Q: What are the two sequences?

A: The target is an Hpt domain-containing protein from Bryocella elongata: MTVPTETQDQLRIMMMAIWERNLPLMRERLDLLDRATLAVEEGSLAPELRSEAASTAHKLAGSLGMYGYAEGTDLARHLEHALAGPDDINAVEMHDLTKALRETLGL

The starting binder is a nanobody: DVQLVESGGGLVQPGGSLRLSCAASESVFRGSVLAWYRQGPGEQRELVAVIMHPVLPVYADSVKGRFTISRDNAKNMVYLLMSNLRPEDTAVYYCNRFRGGPWGQGTQVTVSS

This is the structural model for those sequences.
Amino acid sequence: MTVPTETQDQLRIMMMAIWERNLPLMRERLDLLDRATLAVEEGSLAPELRSEAASTAHKLAGSLGMYGYAEGTDLARHLEHALAGPDDINAVEMHDLTKALRETLGL
Amino acid sequence: DVQLVESGGGLVQPGGSLRLSCAASESVFRGSVLAWYRQGPGEQRELVAVIMHPVLPVYADSVKGRFTISRDNAKNMVYLLMSNLRPEDTAVYYCNRFRGGPWGQGTQVTVSS
Repeated sequence: MTVPTETQDQLRIMMMAIWERNLPLMRERLDLLDRATLAVEEGSLAPELRSEAASTAHKLAGSLGMYGYAEGTDLARHLEHALAGPDDINAVEMHDLTKALRETLGL
Repeated sequence: DVQLVESGGGLVQPGGSLRLSCAASESVFRGSVLAWYRQGPGEQRELVAVIMHPVLPVYADSVKGRFTISRDNAKNMVYLLMSNLRPEDTAVYYCNRFRGGPWGQGTQVTVSS
């Protein structure tokens, strides 16, 4: 179903307002993923931080599509699966995913 | 330290063009939704244009097709290119985070023959 242009603009405006209000939360989420990435690179990722990072990636994957960040959604989902899966986390892969996620969001 | 500084206003004839600039600190600019507003004599401040990467900009109906908002991420700058200006575009123009505050001094645009 095609949405009228004025309504599309109104929806975009509302989404922009929600993004701006939640920007500190988005930065906090990316900072947490960076801490987890550093811990993986140092061989010291604690189970509690790993679980928190997986939950954070899940929340990002669930919400970024609403803002038009389809690539960001895919990156966050990939991070979630890597963190929530069994033991082996590839440090280079996690670094690359987290970096790409920041770049995609412009954060 | 000033977070957002508008510039580029001036006196221009109807049909003319003008480019406004907004310099932002990196902390204000990065990830933010940025907007131009204007306030004409005796009027309420109104949204002119808003930009969020990667979403297409949104414009007020009165300026669609004549104004273009853009951003330069390397320089932390937001621009408003105004073309085919009309006397009713006369206003103080402000740059800010979308629905943010506080407001700066703005930059005066006057369209008069």

Residues are numbered sequentially along each chain, without an antibody numbering scheme. All structures and binding outcomes here are predicted, not measured.

Q: Where does the nanobody sit?

A: It covers a helical stretch of the target from D9 to R27, along with the patches around Y67 and G106. Hydrophobic target residues such as I13, M15, M16 and W19 lie among charged ones, including R12 and E20. All three CDR loops make contact.

Q: What does F98->G in CDR3 do in round one?

A: The design ranks lower. F98 rests against target I13, M16 and A17, and glycine gives no reliable pose. Removing the ring probably leaves that hydrophobic patch uncovered.

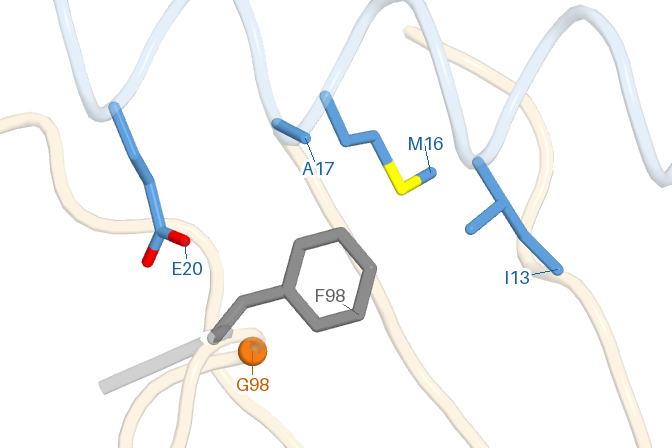
F98->G near target I13, M16, A17 and E20, with the old side chain gray, the new residue orange and target residues blue. The close-ups each come from a single predicted structure, whose polar contacts are dashed; some don't hold up in repeat predictions, and the text doesn't count them.

Q: And H53->L in CDR2?

A: Predicted affinity is lower. Leucine keeps the backbone hydrogen bond to target Y69 and adds contact with L105. However, binder M52 loses target Y69 and binder R97 loses its salt bridge to target E20, which may outweigh the gain.

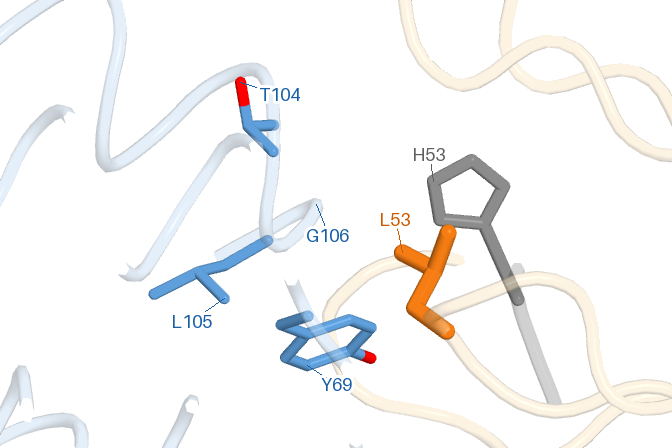
H53->L near target Y69, L105 and G106.

Q: How does V33->Y in CDR1 fare?

A: It ranks far lower. Valine nestles against target M16, W19 and E20, and its backbone hydrogen-bonds to E20. With tyrosine the binder cannot be placed confidently, suggesting too little room for a ring.

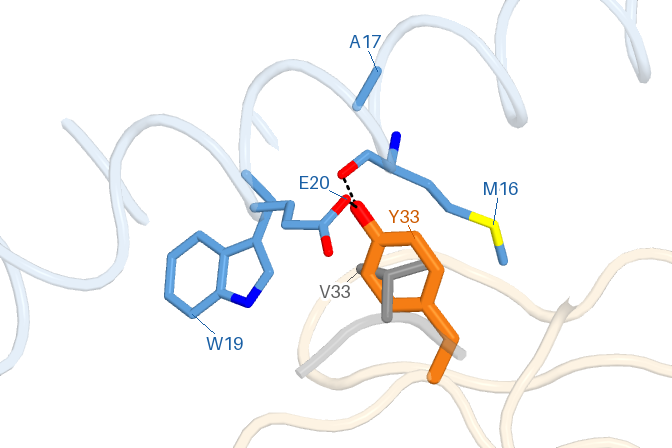
V33->Y near target M16, W19 and E20.

Q: What about F98->S?

A: This ranks lower, with no dependable pose. Small, polar serine presumably cannot replace the ring's cover of target I13, M16 and A17 any more than glycine can.

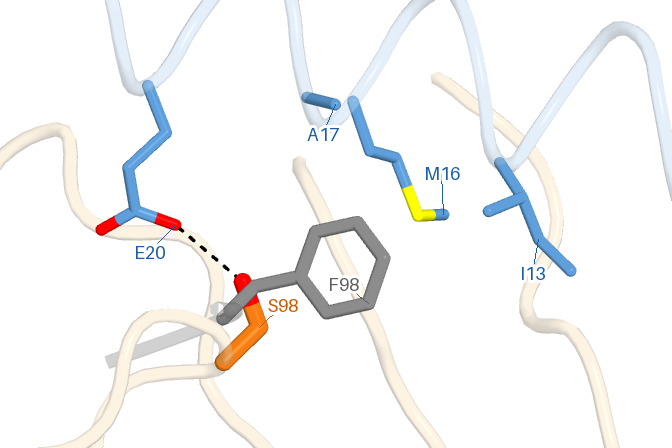
F98->S near target I13, M16 and A17.

Q: What comes of S32->R in CDR1?

A: The ranking is about the same, so serine stays. It only grazes the target, whereas arginine forms a salt bridge with target E20 and leans on L23. Arginine also approaches the positive target R27, and binder R97 loses packing against E20, so gains and costs may cancel.

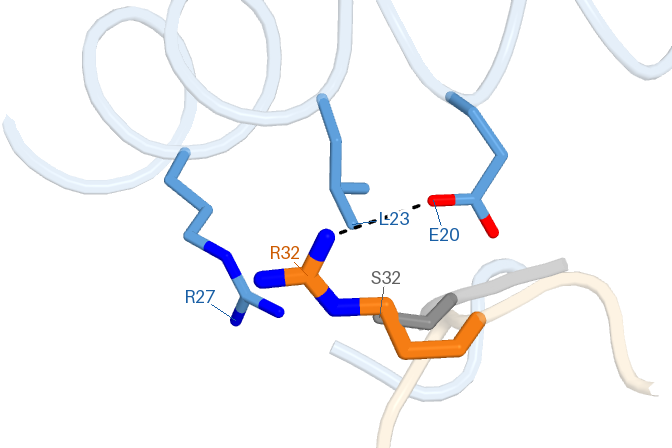
S32->R near target E20, L23 and R27.

Q: The next round pairs L56->F with P57->L in CDR2. What happens?

A: The pair ranks higher and becomes the best design so far. Both old residues hardly reach the target. F56 now lies against target R12, M15, M16 and Y67, whose long or aromatic side chains suit a ring. L57 makes a backbone hydrogen bond to R12, perhaps helped by removing proline's constraint.

Binder H53 also trades its backbone bond to target Y69 for a bond to the Y67 backbone and packing on G68 and Y69. Neither replacement can be credited alone.

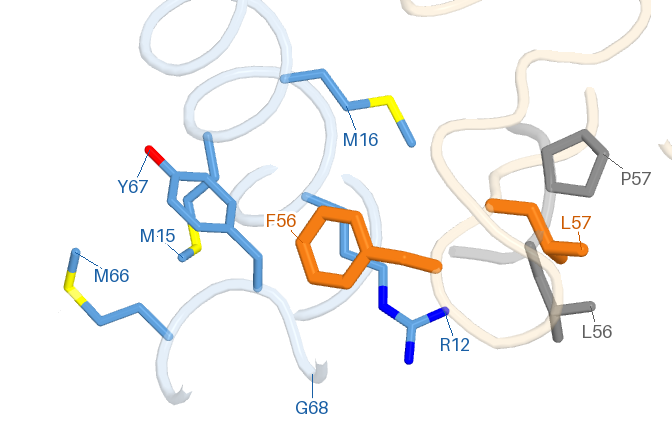
L56->F and P57->L near target R12, M15, M16 and Y67.

Q: Building on that, what does L57->Y do?

A: Predicted affinity is much lower. The backbone bond to target R12 disappears, tyrosine scarcely meets the target, and binder H53 loses its hold on target Y67, G68 and Y69. The bulkier residue seems to shift the loop.

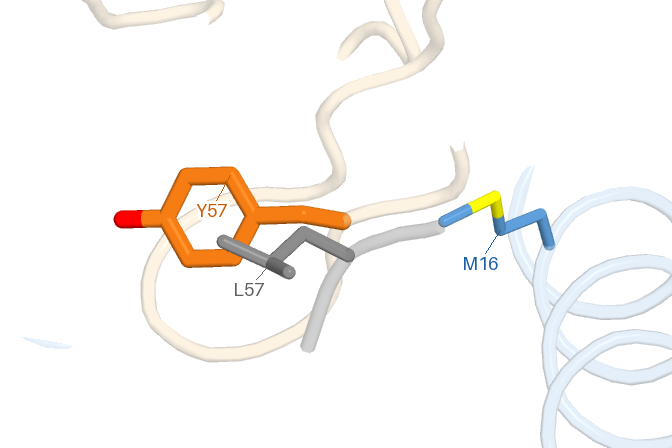
L57->Y near target M16.

Q: What about G31->I in CDR1 together with M52->I in CDR2?

A: The combination ranks far lower and has no trustworthy pose. G31 normally makes backbone hydrogen bonds to target W19 and G106, while M52 touches target M16, W19, Y67 and Y69. Isoleucine branches close to the backbone and could crowd either spot, but this round cannot say which.

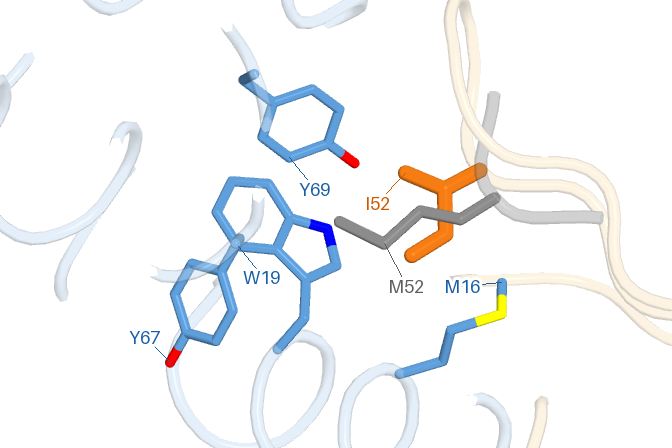
M52->I near target M16, W19, Y67 and Y69.

Q: And L57->F with V58->E, both in CDR2?

A: Together they rank far lower. L57 bonds to target R12 and V58 sits against D9, R12 and I13, but no convincing pose emerges for the new pair. The ring may disturb the loop, as tyrosine seems to, or glutamate may be repelled by D9.

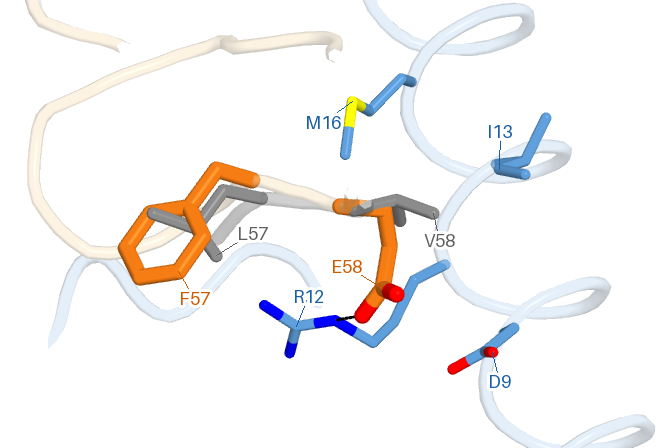
L57->F and V58->E near target D9, R12, I13 and M16.

Q: How does F56->W turn out?

A: It ranks lower. Tryptophan keeps phenylalanine's partners and also reaches target M66 and G68, but binder L57 loses its bond to target R12. The larger ring may gain surface at the expense of the neighboring backbone's fit.

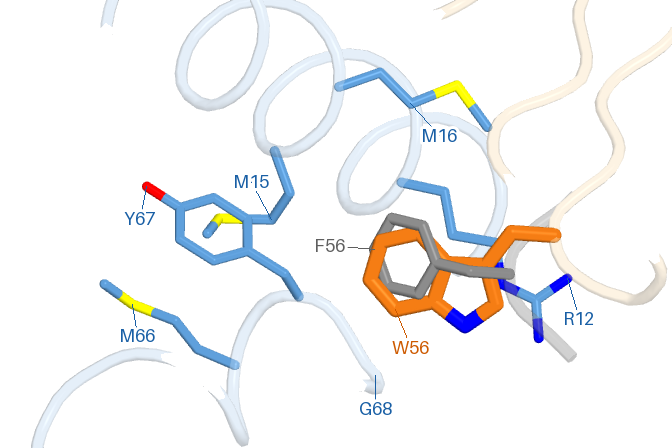
F56->W near target R12, M15, M16, M66, Y67 and G68.

Q: What does V58->I do on its own?

A: It gives lower predicted affinity. Isoleucine retains target R12 and I13 but swaps D9 for M16, while binder M52 slips off target Y69. Even one added carbon may nudge CDR2 out of place.

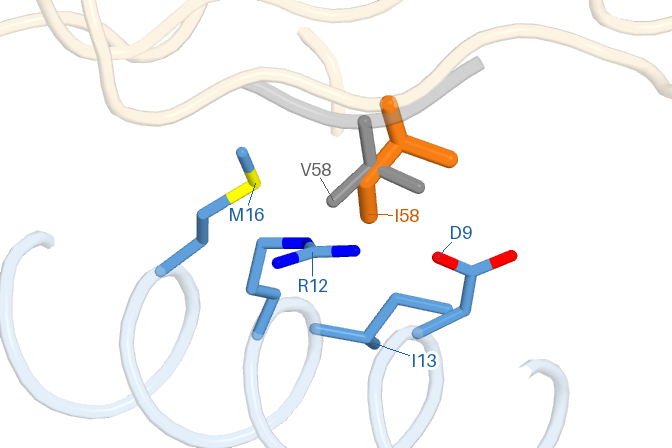
V58->I near target D9, R12, I13 and M16.

Q: And G31->I alone?

A: The design ranks lower. Isoleucine keeps the bond to target W19 and touches W19, L23, M26, Y69 and L105, but the backbone bond to G106 goes. Binder R30 also loses target R27 and L107, though it gains a bond to E103. Making room for a side chain apparently displaces the loop. The drop is smaller than with M52->I included, suggesting that replacement adds its own cost.

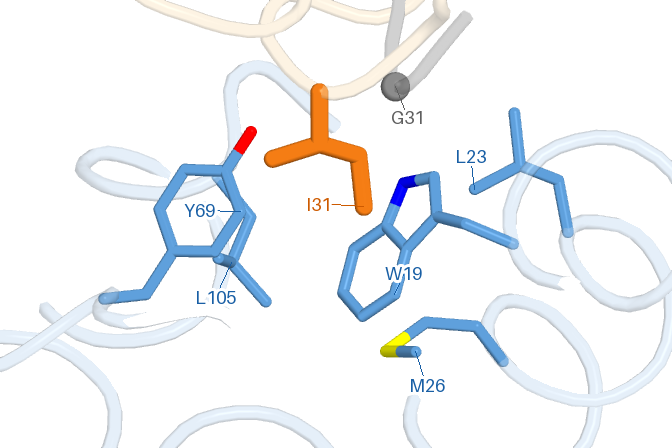
G31->I near target W19, L23, M26, Y69 and L105, with the old binder overlaid on the new pose.

Q: What happens with V33->M and H53->S together?

A: Predicted affinity is far lower, and the pose is uncertain. Methionine may crowd valine's place against target M16 and E20, and serine may be too short to reproduce histidine's contacts with target Y67, G68 and Y69. Their effects cannot be separated here.

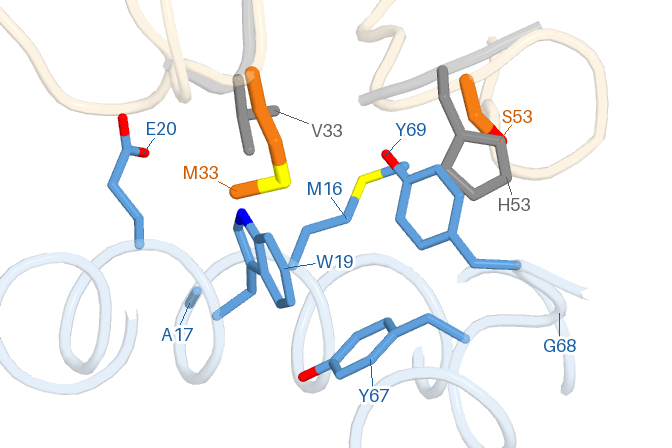
V33->M and H53->S near target M16, W19, E20, Y67 and Y69.

Q: How about V50->M in CDR2?

A: That ranks lower. Methionine adds target I13 to valine's contact with M16, and new hydrogen bonds form to target T2 and T5. Yet binder F56 loses target Y67, and binder F98 loses M16. The longer side chain may tilt the binder away from more useful packing.

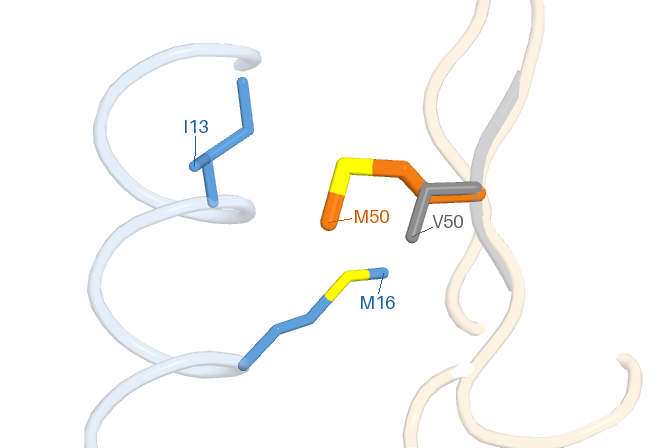
V50->M near target I13 and M16.

Q: What does G31->S give?

A: It ranks far lower, with no reliable pose. Even a small side chain may upset glycine's backbone bonds to target W19 and G106, and serine lacks the hydrophobic surface that might partly compensate in isoleucine's case.

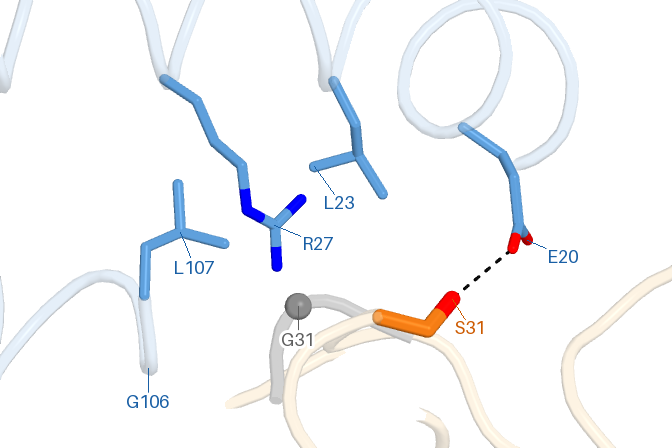
G31->S near target L23, R27, G106 and L107.

Q: And M52->L?

A: Predicted affinity is higher, making this the best design so far. Leucine gives up target M16 but keeps W19, Y67 and Y69. Binder V33 regains contact with W19, while binder R99 loses target A17 and E20. Leucine is less flexible than methionine and branches farther out than isoleucine, so it may fit these rings better, though the contacts alone do not explain the gain.

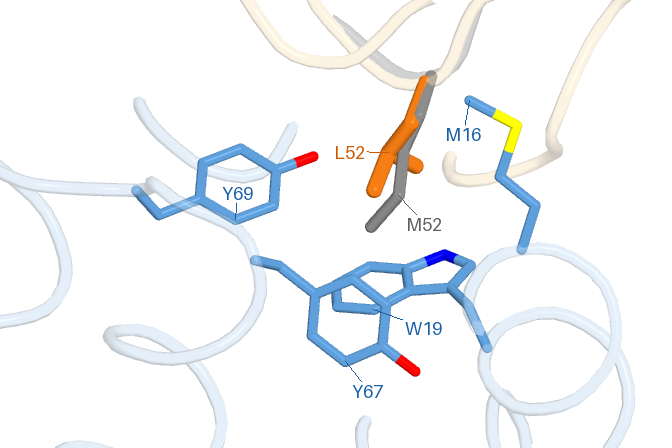
M52->L near target M16, W19, Y67 and Y69.

Q: With L52 in place, what does G31->F do?

A: The result ranks lower. The ring meets target W19, L23, M26, L105 and L107, and the bond to W19 survives. As with isoleucine, the bond to G106 is lost, as is binder R30's bond to target R27. Added packing again seems insufficient to make up for them.

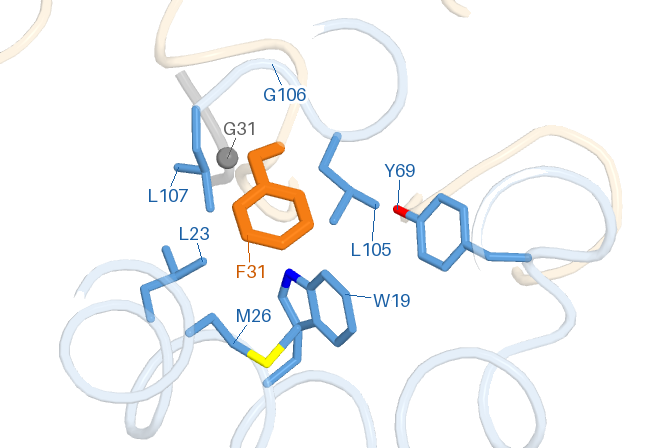
G31->F near target W19, L23, M26, L105, G106 and L107.

Q: Which design is best overall?

A: The one carrying M52->L, L56->F and P57->L, which ranks far higher than the start and has a confidently predicted interface.

Its sequence is: DVQLVESGGGLVQPGGSLRLSCAASESVFRGSVLAWYRQGPGEQRELVAVILHPVFLVYADSVKGRFTISRDNAKNMVYLLMSNLRPEDTAVYYCNRFRGGPWGQGTQVTVSS

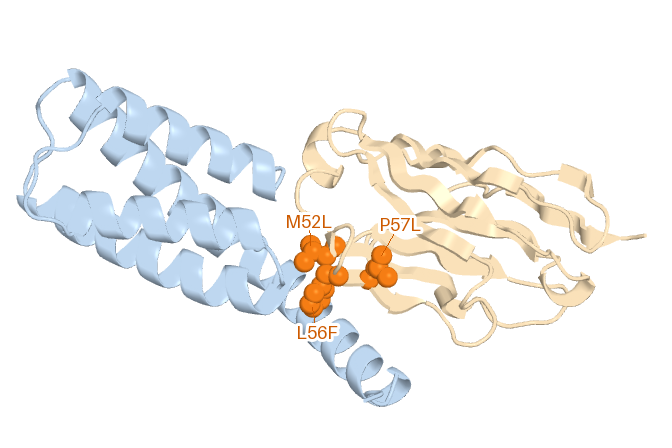
The final complex, with the target pale blue, the binder pale orange and the side chains changed by M52->L, L56->F and P57->L as orange spheres.

Q: What does this target want from a binder?

A: The predictions favor closely fitted hydrophobic side chains. On the binder, that means phenylalanine at 98 over target I13, M16 and A17, phenylalanine at 56 against R12, M15, M16 and Y67, and leucine at 52 among W19, Y67 and Y69. Compact valines suit binder positions 33, 50 and 58.

They also favor preserving hydrogen bonds: binder G31 to target W19 and G106, R30 to R27, H53 to the Y67 backbone, and L57 to R12. Binder K64 keeps a salt bridge with target D9, though its value is untested.

The predictions argue against a side chain at 31, an aromatic ring at 57, a small residue at 98, and extra bulk at 33, 50, 56 or 58. New contacts tend not to help when they displace existing hydrogen bonds or packing.